# Editing a nanobody against an archaeal SRP54 helical bundle

The target is an archaeal signal recognition particle SRP54 helical bundle domain-containing protein.

Target sequence: MALEGLSRGIFRSLGFLRSKRRLDEDELKEMTKSLRRALQEADFNVRQTKEIVERLEDRMREEEPRPGLDLQTHAMNILYMELV

Starting nanobody, numbered sequentially along the chain: QVQLVESGGGSVQAGGSLRLSCAASGVTSSIDTMGWFRQAPGKQREFVAAISSSGDITYYADSVKGRFTITRDNAKNTMYLQMDSLKPEDTAVYYCNALAVDAGRYLRAYWGQGTQVTVSS

This is the structural model for those sequences.
Amino acid sequence: MALEGLSRGIFRSLGFLRSKRRLDEDELKEMTKSLRRALQEADFNVRQTKEIVERLEDRMREEEPRPGLDLQTHAMNILYMELV
Amino acid sequence: QVQLVESGGGSVQAGGSLRLSCAASGVTSSIDTMGWFRQAPGKQREFVAAISSSGDITYYADSVKGRFTITRDNAKNTMYLQMDSLKPEDTAVYYCNALAVDAGRYLRAYWGQGTQVTVSS
Repeated sequence: MALEGLSRGIFRSLGFLRSKRRLDEDELKEMTKSLRRALQEADFNVRQTKEIVERLEDRMREEEPRPGLDLQTHAMNILYMELV
Repeated sequence: QVQLVESGGGSVQAGGSLRLSCAASGVTSSIDTMGWFRQAPGKQREFVAAISSSGDITYYADSVKGRFTITRDNAKNTMYLQMDSLKPEDTAVYYCNALAVDAGRYLRAYWGQGTQVTVSS
């Protein structure tokens, strides 16, 4: 249940990015709030959750996706790289 | 600790198929999500596909949807990527990835060393 919730939570939280080319600040905050909630519901470390969500938010503001790269894939790339 | 080893890469003509494998070893009971990323020359690494711990939920990047299929055999701790209708744009080093939960409920990402896929026109 909780492990299945992780995959579902991540892809649901980032799923609305599929149709977007860019995010405004309110949309970015809503995405990261949804991701934080999904990780918290899966009972992951609270400190790590905060750090990952904050770094994802910062990098989404700072980095444009490469030409031709969809926003969801861009966010997935960032998220996975911050888990290293 | 989780170790990941990719295999099955190679060269193929456009329109052809390849099947990649990723074998996991070590503390494999800690693995949740597995997936594939790829890195083409001069580009940053990008998400390709992911599969849930049970294998019931899959996600694909738009660029590969309908052509690639990710599957997982938990009895063998192995994940597969079936790549059909390959295009030159799919040329990249393919990396397998696992998200695992360690002590303290920390989420960790593990990566393989990569396998080269080359699609010629």

Every structure and outcome here is a computed prediction, and no binding was measured.

## CDR contacts around target Leu3 and Phe44

The first variant, p.Asp32Tyr + p.Ser54Asn + p.Leu107Tyr, is predicted to be very harmful. It yields no reliable binding arrangement, so its contacts are unknown. In the starting binder, Asp32 in CDR1 rests against target Leu3 and Leu6, Ser54 in CDR2 grazes Glu4, and Leu107 in CDR3 sits among Leu6, Phe44 and Leu83. Tyrosine may be too bulky for that hydrophobic pocket, but the edits cannot be separated.

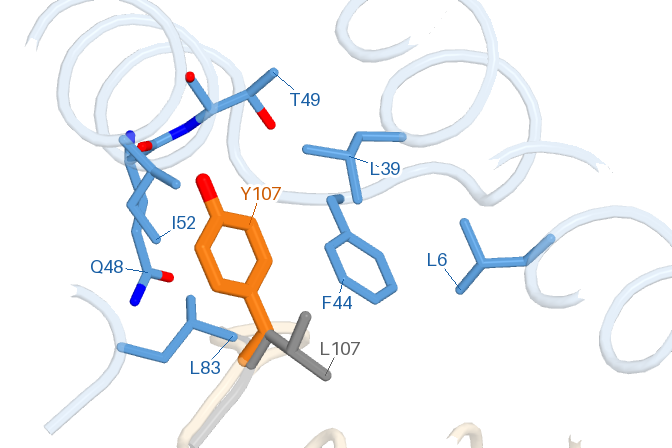
The p.Leu107Tyr edit near target Leu6, Phe44 and Leu83, with the old side chain gray, the new one orange and target residues blue. Only one of the repeated predictions is pictured each time, with dashes for its possible hydrogen bonds; the description keeps to bonds found in a majority of the models.

With p.Ser53Arg, the modelled interface holds steady. The CDR2 serine only brushes target Leu3 and Glu4. Arginine leans on Leu3 without forming a salt bridge to Glu4, and the starting design remains the current lead.

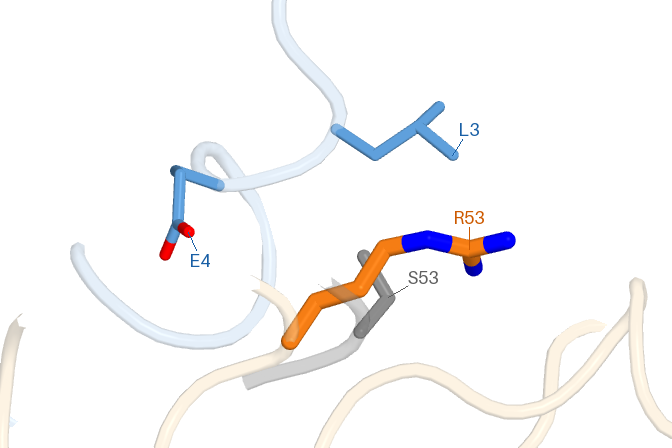
The p.Ser53Arg edit beside target Leu3 and Glu4.

The CDR2 edit p.Ile57Leu is predicted to be harmless. Isoleucine lies against target Arg8, while leucine also reaches Phe11. Either hydrophobic shape seems acceptable, and the edit is not carried forward.

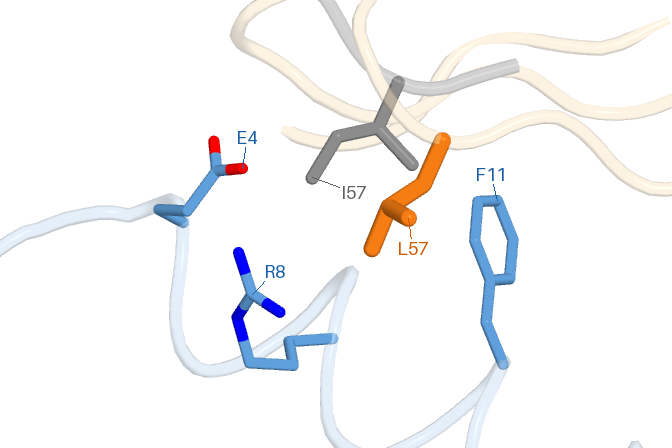
The p.Ile57Leu edit with target Arg8 and Phe11.

Under p.Asp32Arg + p.Leu99Ile + p.Leu107Ile, the modelled interface deteriorates. Binder positions 32 and 107 keep their partners, and CDR3 position 99 adds target Leu83 to its contact with Tyr80. These contacts do not explain the decline.

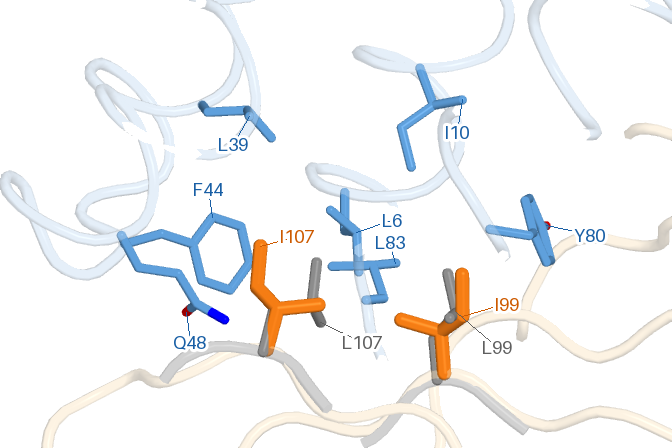
The p.Leu107Ile and p.Leu99Ile edits among target Leu6, Phe44, Tyr80 and Leu83.

## The target Phe11 patch and the CDR3 edge

The combination p.Ser53Arg + p.Tyr59Glu + p.Val101Tyr is predicted to be harmless and is set aside. Arg53 scarcely reaches the target. In CDR2, Glu59 keeps tyrosine's contact with target Phe11, adding a salt bridge to Arg18 and a hydrogen bond to Gln72. In CDR3, Tyr101 retains valine's contact with target Phe44 but loses Leu3, and binder Tyr106 loses its hydrogen bond to Asn45. Gains and losses may cancel.

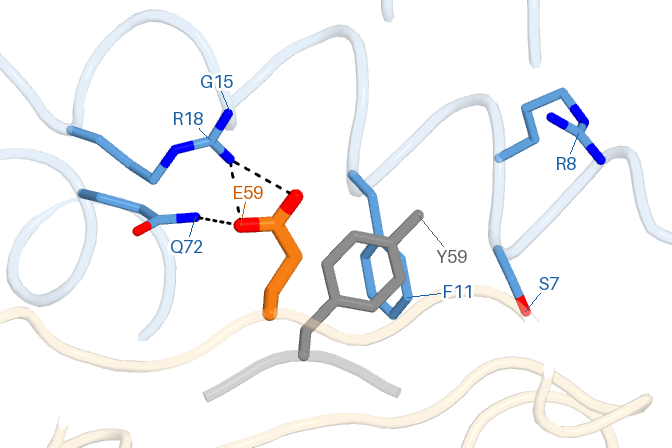
The p.Tyr59Glu edit with target Phe11, Arg18 and Gln72.

For p.Ile57Val + p.Tyr59Arg + p.Leu99Asp, the modelled interface deteriorates sharply, leaving no trustworthy placement of the binder. The replaced residues cover target Arg8, Phe11 and Tyr80, respectively. Burying aspartate against Tyr80 could be costly, as could bringing arginine near target Arg18, though neither is tested alone.

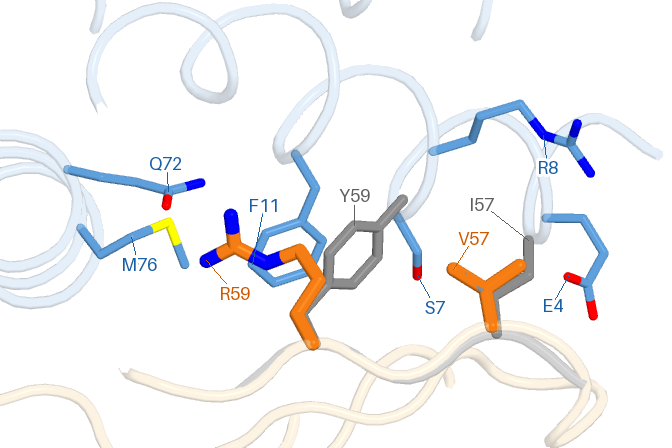
The p.Tyr59Arg and p.Ile57Val edits laid onto the earlier design's pose, near target Arg8, Phe11 and Gln72.

The variant p.Tyr59Phe + p.Tyr106Asn + p.Leu107Ile is predicted to be helpful and becomes the current lead. Without the hydroxyl, the ring at binder position 59 extends its contacts from target Phe11 to Leu14, Gln72 and Met76, plausibly settling into this mostly nonpolar patch. Asn106 still touches target Asn45 but gives up tyrosine's hydrogen bond there and its contact with Gln48. Ile107 preserves leucine's pocket contacts and backbone hydrogen bond to target Gln48. The credit belongs to the set.

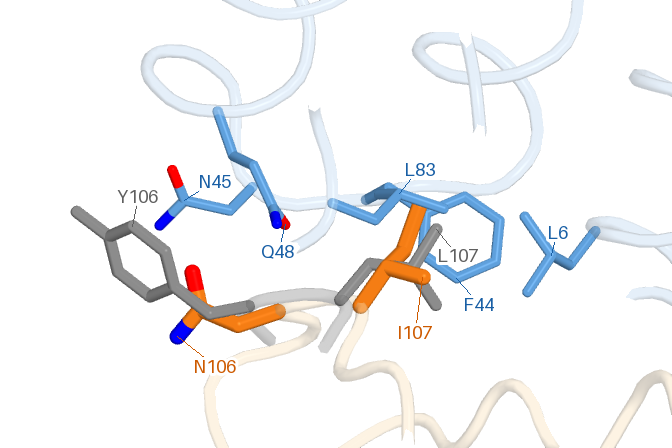
The p.Leu107Ile and p.Tyr106Asn edits with target Leu6, Phe44, Asn45, Gln48 and Leu83.

Next, p.Val101Leu is predicted to be harmful. Valine in the current lead touches target Phe44, and the longer leucine reaches Leu3 too. Other CDR3 residues also gain contacts, so the reason for the setback is unclear. Val101 stays.

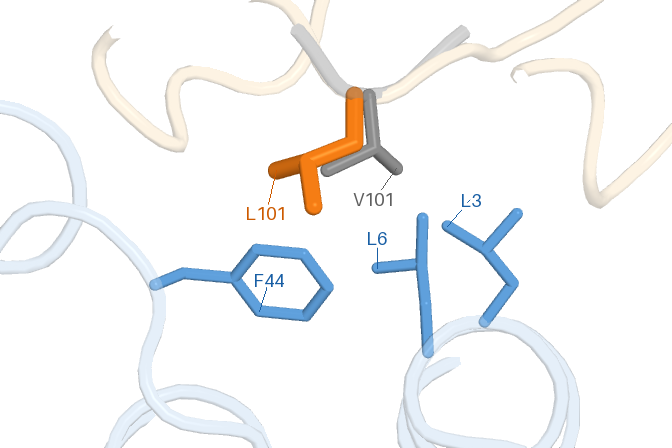
The p.Val101Leu edit near target Leu3 and Phe44.

## Around target Tyr80 and Ser7

The modelled interface deteriorates with p.Ser54Gly + p.Asn97Gln + p.Ala109Leu. Glycine removes the hydrogen bond that binder Ser54 now makes to target Glu4. In CDR3, Gln97 keeps asparagine's contact with target Tyr80 and bonds to its backbone, while Leu109 meets Tyr80 and Val84 where alanine just skimmed Leu83. Binder Leu99 loses target Leu83. The larger side chains may not repay these losses.

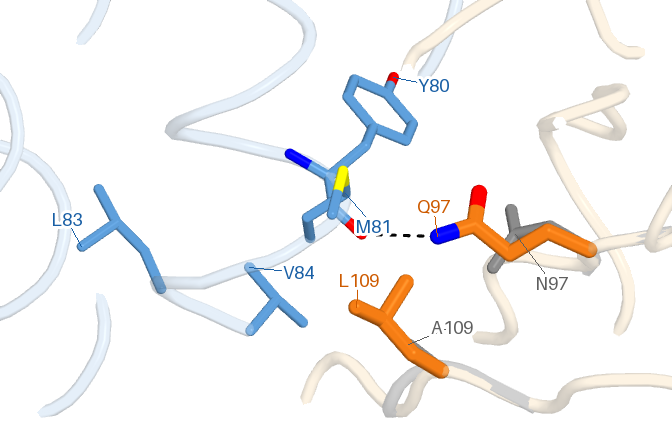
The p.Ala109Leu and p.Asn97Gln edits near target Tyr80, Leu83 and Val84.

The variant p.Thr33Asn + p.Ser52Met + p.Gly104Asn is predicted to be harmful, and the binder shifts on the target. CDR1 position 33 trades packing against target Ser7 and Phe11 for a Ser7 hydrogen bond and contact with Tyr80. In CDR2, Met52 abandons serine's bond to target Glu4 and meets Ser7, Phe11 and Met76. CDR3 position 104 remains marginal beside target Asn45. Framework Phe47 loses its hold on target Thr73, Met76 and Asn77, which may be the main cost.

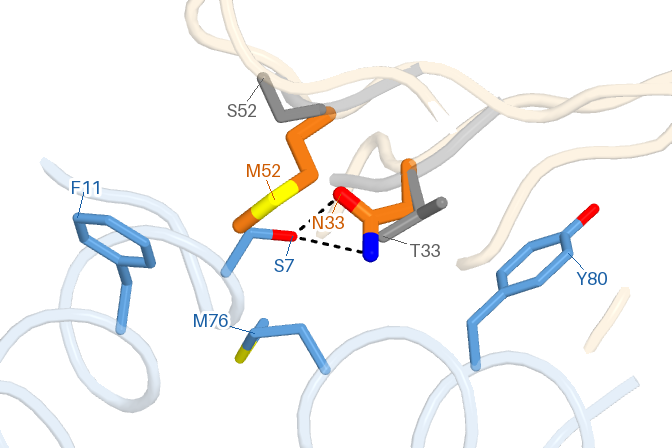
The p.Thr33Asn and p.Ser52Met edits near target Ser7, Phe11, Met76 and Tyr80, with the old binder laid onto the new pose.

With p.Asp32Asn + p.Phe59Tyr + p.Ile107Leu, the modelled interface deteriorates. Asn32, like aspartate, touches target Leu6 and bonds to Ser7, and it also engages Leu3. Leu107 matches isoleucine's contacts. Tyr59 forms hydrogen bonds to target Gln72 and the Leu14 backbone but leaves Phe11 and Met76, suggesting that the hydroxyl draws the ring off its hydrophobic seat.

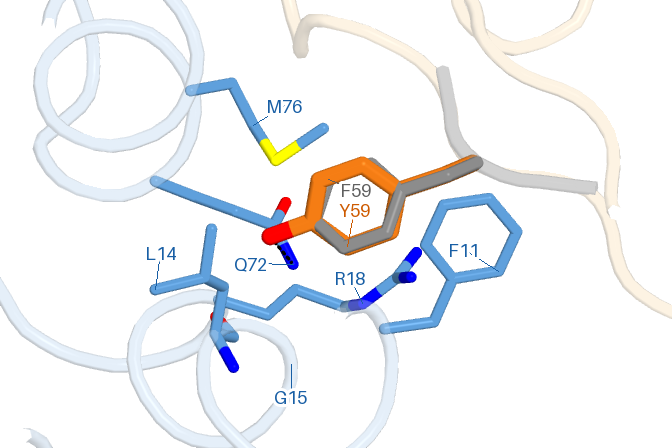
The p.Phe59Tyr edit among target Phe11, Leu14, Gln72 and Met76.

On its own, p.Leu99Phe is predicted to be harmful. Leucine spans target Leu6, Tyr80 and Leu83. Phenylalanine loses Leu83, and binder Phe59 slips away from target Leu14. Shape seems to matter here as well as hydrophobicity.

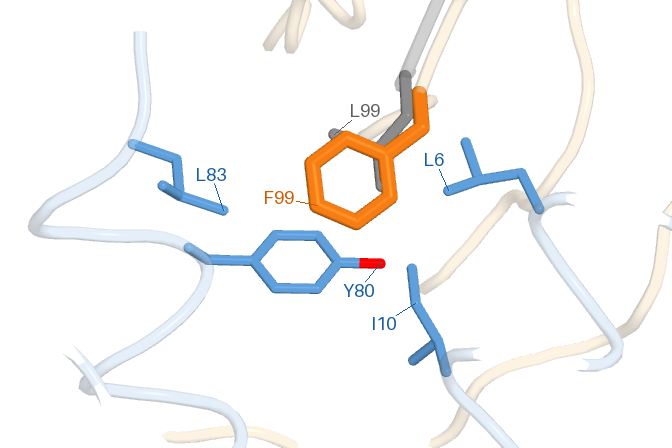
The p.Leu99Phe edit between target Leu6, Tyr80 and Leu83.

The single edit p.Asp32Ile makes the modelled interface deteriorate markedly. Isoleucine contacts target Leu3 and Leu6 but can bond to Ser7 only through its backbone, whereas aspartate uses its side chain. Binder Ser54 also loses its bond to target Glu4, and Leu99 its contact with Leu6. A branched, wholly nonpolar residue may disturb this partly polar corner.

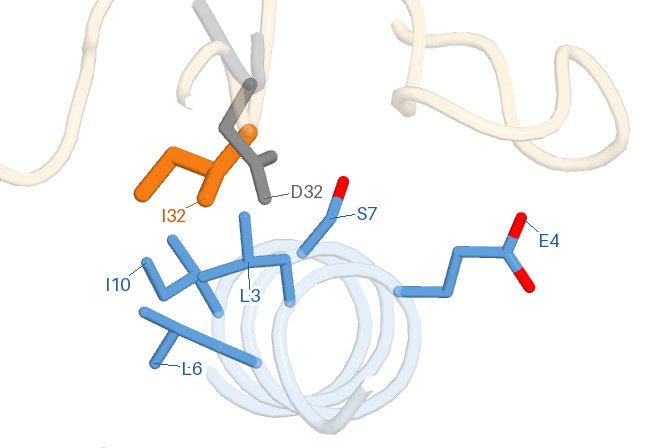
The p.Asp32Ile edit with target Leu3, Glu4, Leu6 and Ser7.

## CDR1, CDR2 and both ends of CDR3

Trimming CDR2 with p.Ile51Val is predicted to be harmless. Both side chains lie at the fringe of target Phe11, so the missing carbon probably matters little. The current lead keeps Ile51.

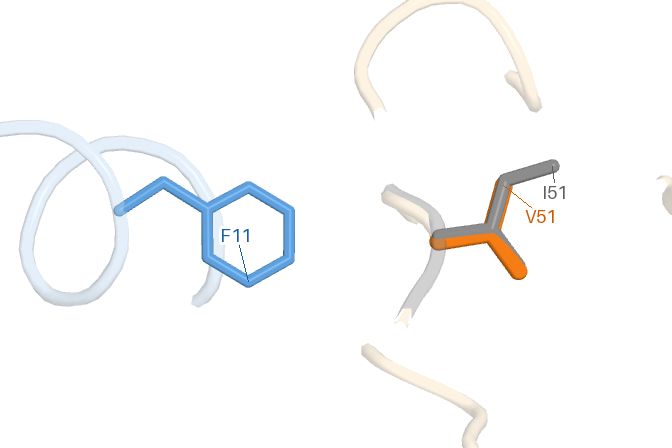
The p.Ile51Val edit beside target Phe11.

With p.Asn97Thr, the modelled interface improves, and this variant becomes the current lead. Threonine rests against target Tyr80 as asparagine does, and framework Phe37 gains contact with target Asn77. A compact side chain may let the surfaces sit closer, which would also fit the poorer variant containing Gln97.

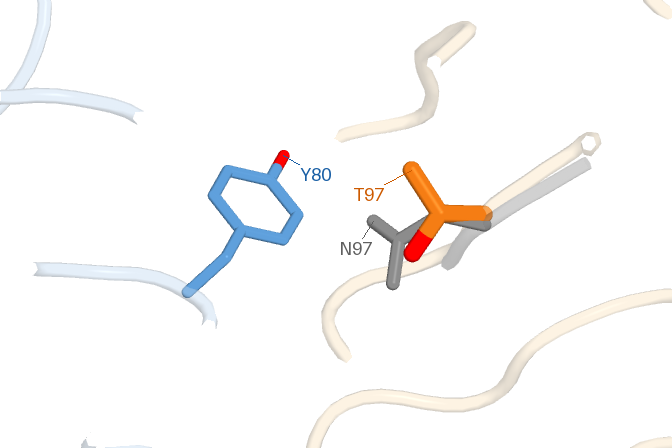
The p.Asn97Thr edit against target Tyr80.

The set p.Thr33Ile + p.Phe59Tyr + p.Ile107Leu is predicted to be strongly harmful. Ile33 touches target Ser7, Ile10 and Phe11 but cannot make threonine's hydrogen bond to Ser7. Tyr59 again bonds to target Gln72 and leaves Phe11 and Met76, this time losing Leu14 too. Leu107 drops isoleucine's contact with target Leu6. Any of these losses could contribute.

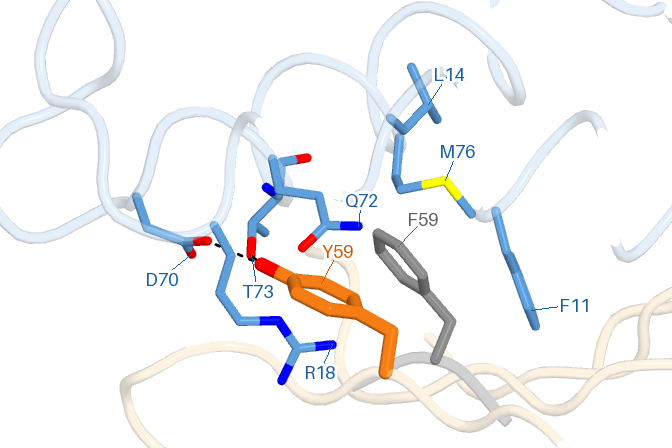
The p.Phe59Tyr edit near target Phe11, Arg18, Gln72 and Met76.

Made alone, p.Asp32Arg is predicted to be very helpful and gives the new current lead. Arginine gives up aspartate's bond to target Ser7 and lies along Leu3 and Leu6, while binder Ser53 gains hydrogen bonds to the Leu3 backbone and to Glu4. Isoleucine touched the same leucines and fared badly, so packing alone is an unlikely explanation. Arginine's flexibility and positive charge near target Glu4 may help, although no salt bridge appears. The earlier decline with Arg32 may reflect the accompanying p.Leu99Ile or the different background.

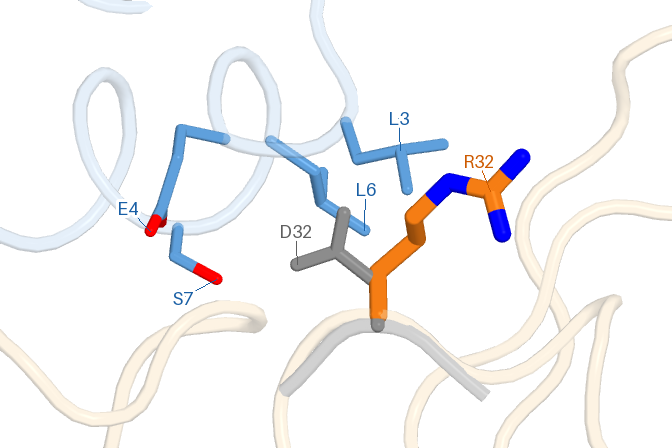
The p.Asp32Arg edit with target Leu3, Glu4, Leu6 and Ser7.

Under p.Ser52His + p.Ile57Trp + p.Arg105Ser, the modelled interface deteriorates severely, and no dependable arrangement emerges. In the current lead, Ser52 bonds to target Glu4, Ile57 covers Arg8 and Phe11, and Arg105 in CDR3 bonds to the backbone of Ala42, Asp43 and Asn45. Larger rings may crowd CDR2, and serine is probably too short to replace arginine's side-chain bonds, but their separate effects are unknown.

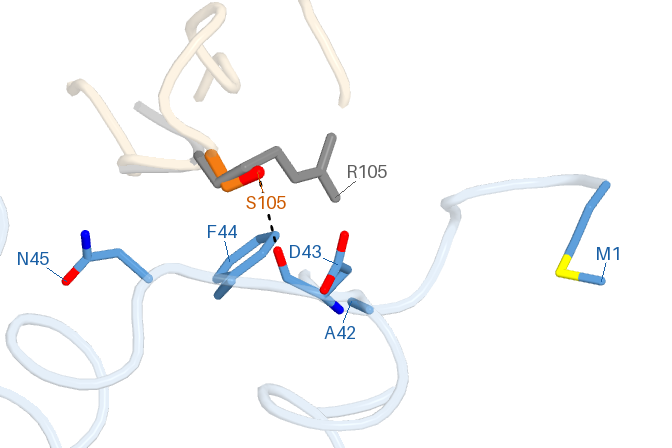
The p.Arg105Ser edit beside target Ala42, Asp43, Phe44 and Asn45.

## What this target wants

The best design carries p.Asp32Arg + p.Tyr59Phe + p.Asn97Thr + p.Tyr106Asn + p.Leu107Ile. Its interface is confidently modelled and predicted to be far better than the starting one.

Final sequence: QVQLVESGGGSVQAGGSLRLSCAASGVTSSIRTMGWFRQAPGKQREFVAAISSSGDITFYADSVKGRFTITRDNAKNTMYLQMDSLKPEDTAVYYCTALAVDAGRNIRAYWGQGTQVTVSS

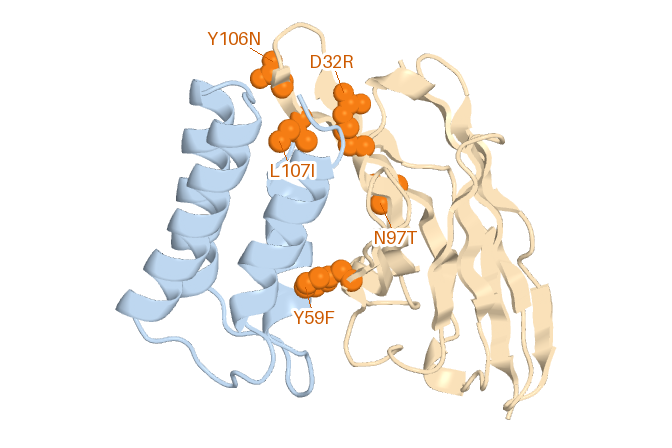
The whole final complex, with the target pale blue, the binder pale orange and side chains that differ from the start as orange spheres.

The predictions favor well-fitted hydrophobic side chains on the target's nonpolar patches. Binder Phe59 covers target Phe11, Leu14 and Met76, supported by isoleucine or leucine at 57 and framework Phe47. Binder Leu99, Val101 and Ile107 share the surface formed by target Leu6, Phe44, Tyr80 and Leu83, with compact Thr97 against Tyr80. The evidence for Phe59 and Ile107 comes only from combined edits.

Around these patches, the predictions favor arginine at binder position 32 over target Leu3 and Leu6, and small hydroxyl-bearing residues at 33, 52 and 54 for bonding to target Ser7 and Glu4. Binder Arg105 appears worth keeping for its bonds to the target's Ala42 to Asn45 loop.

They disfavor isoleucine at 32, phenylalanine at 99 and leucine at 101, each harmful alone in the models. Less certainly, they argue against tyrosine at 59 or 107, charge at 99 and bulk at 52. Extra contacts are no guarantee of a better predicted interface, particularly when a new side chain displaces its neighbours.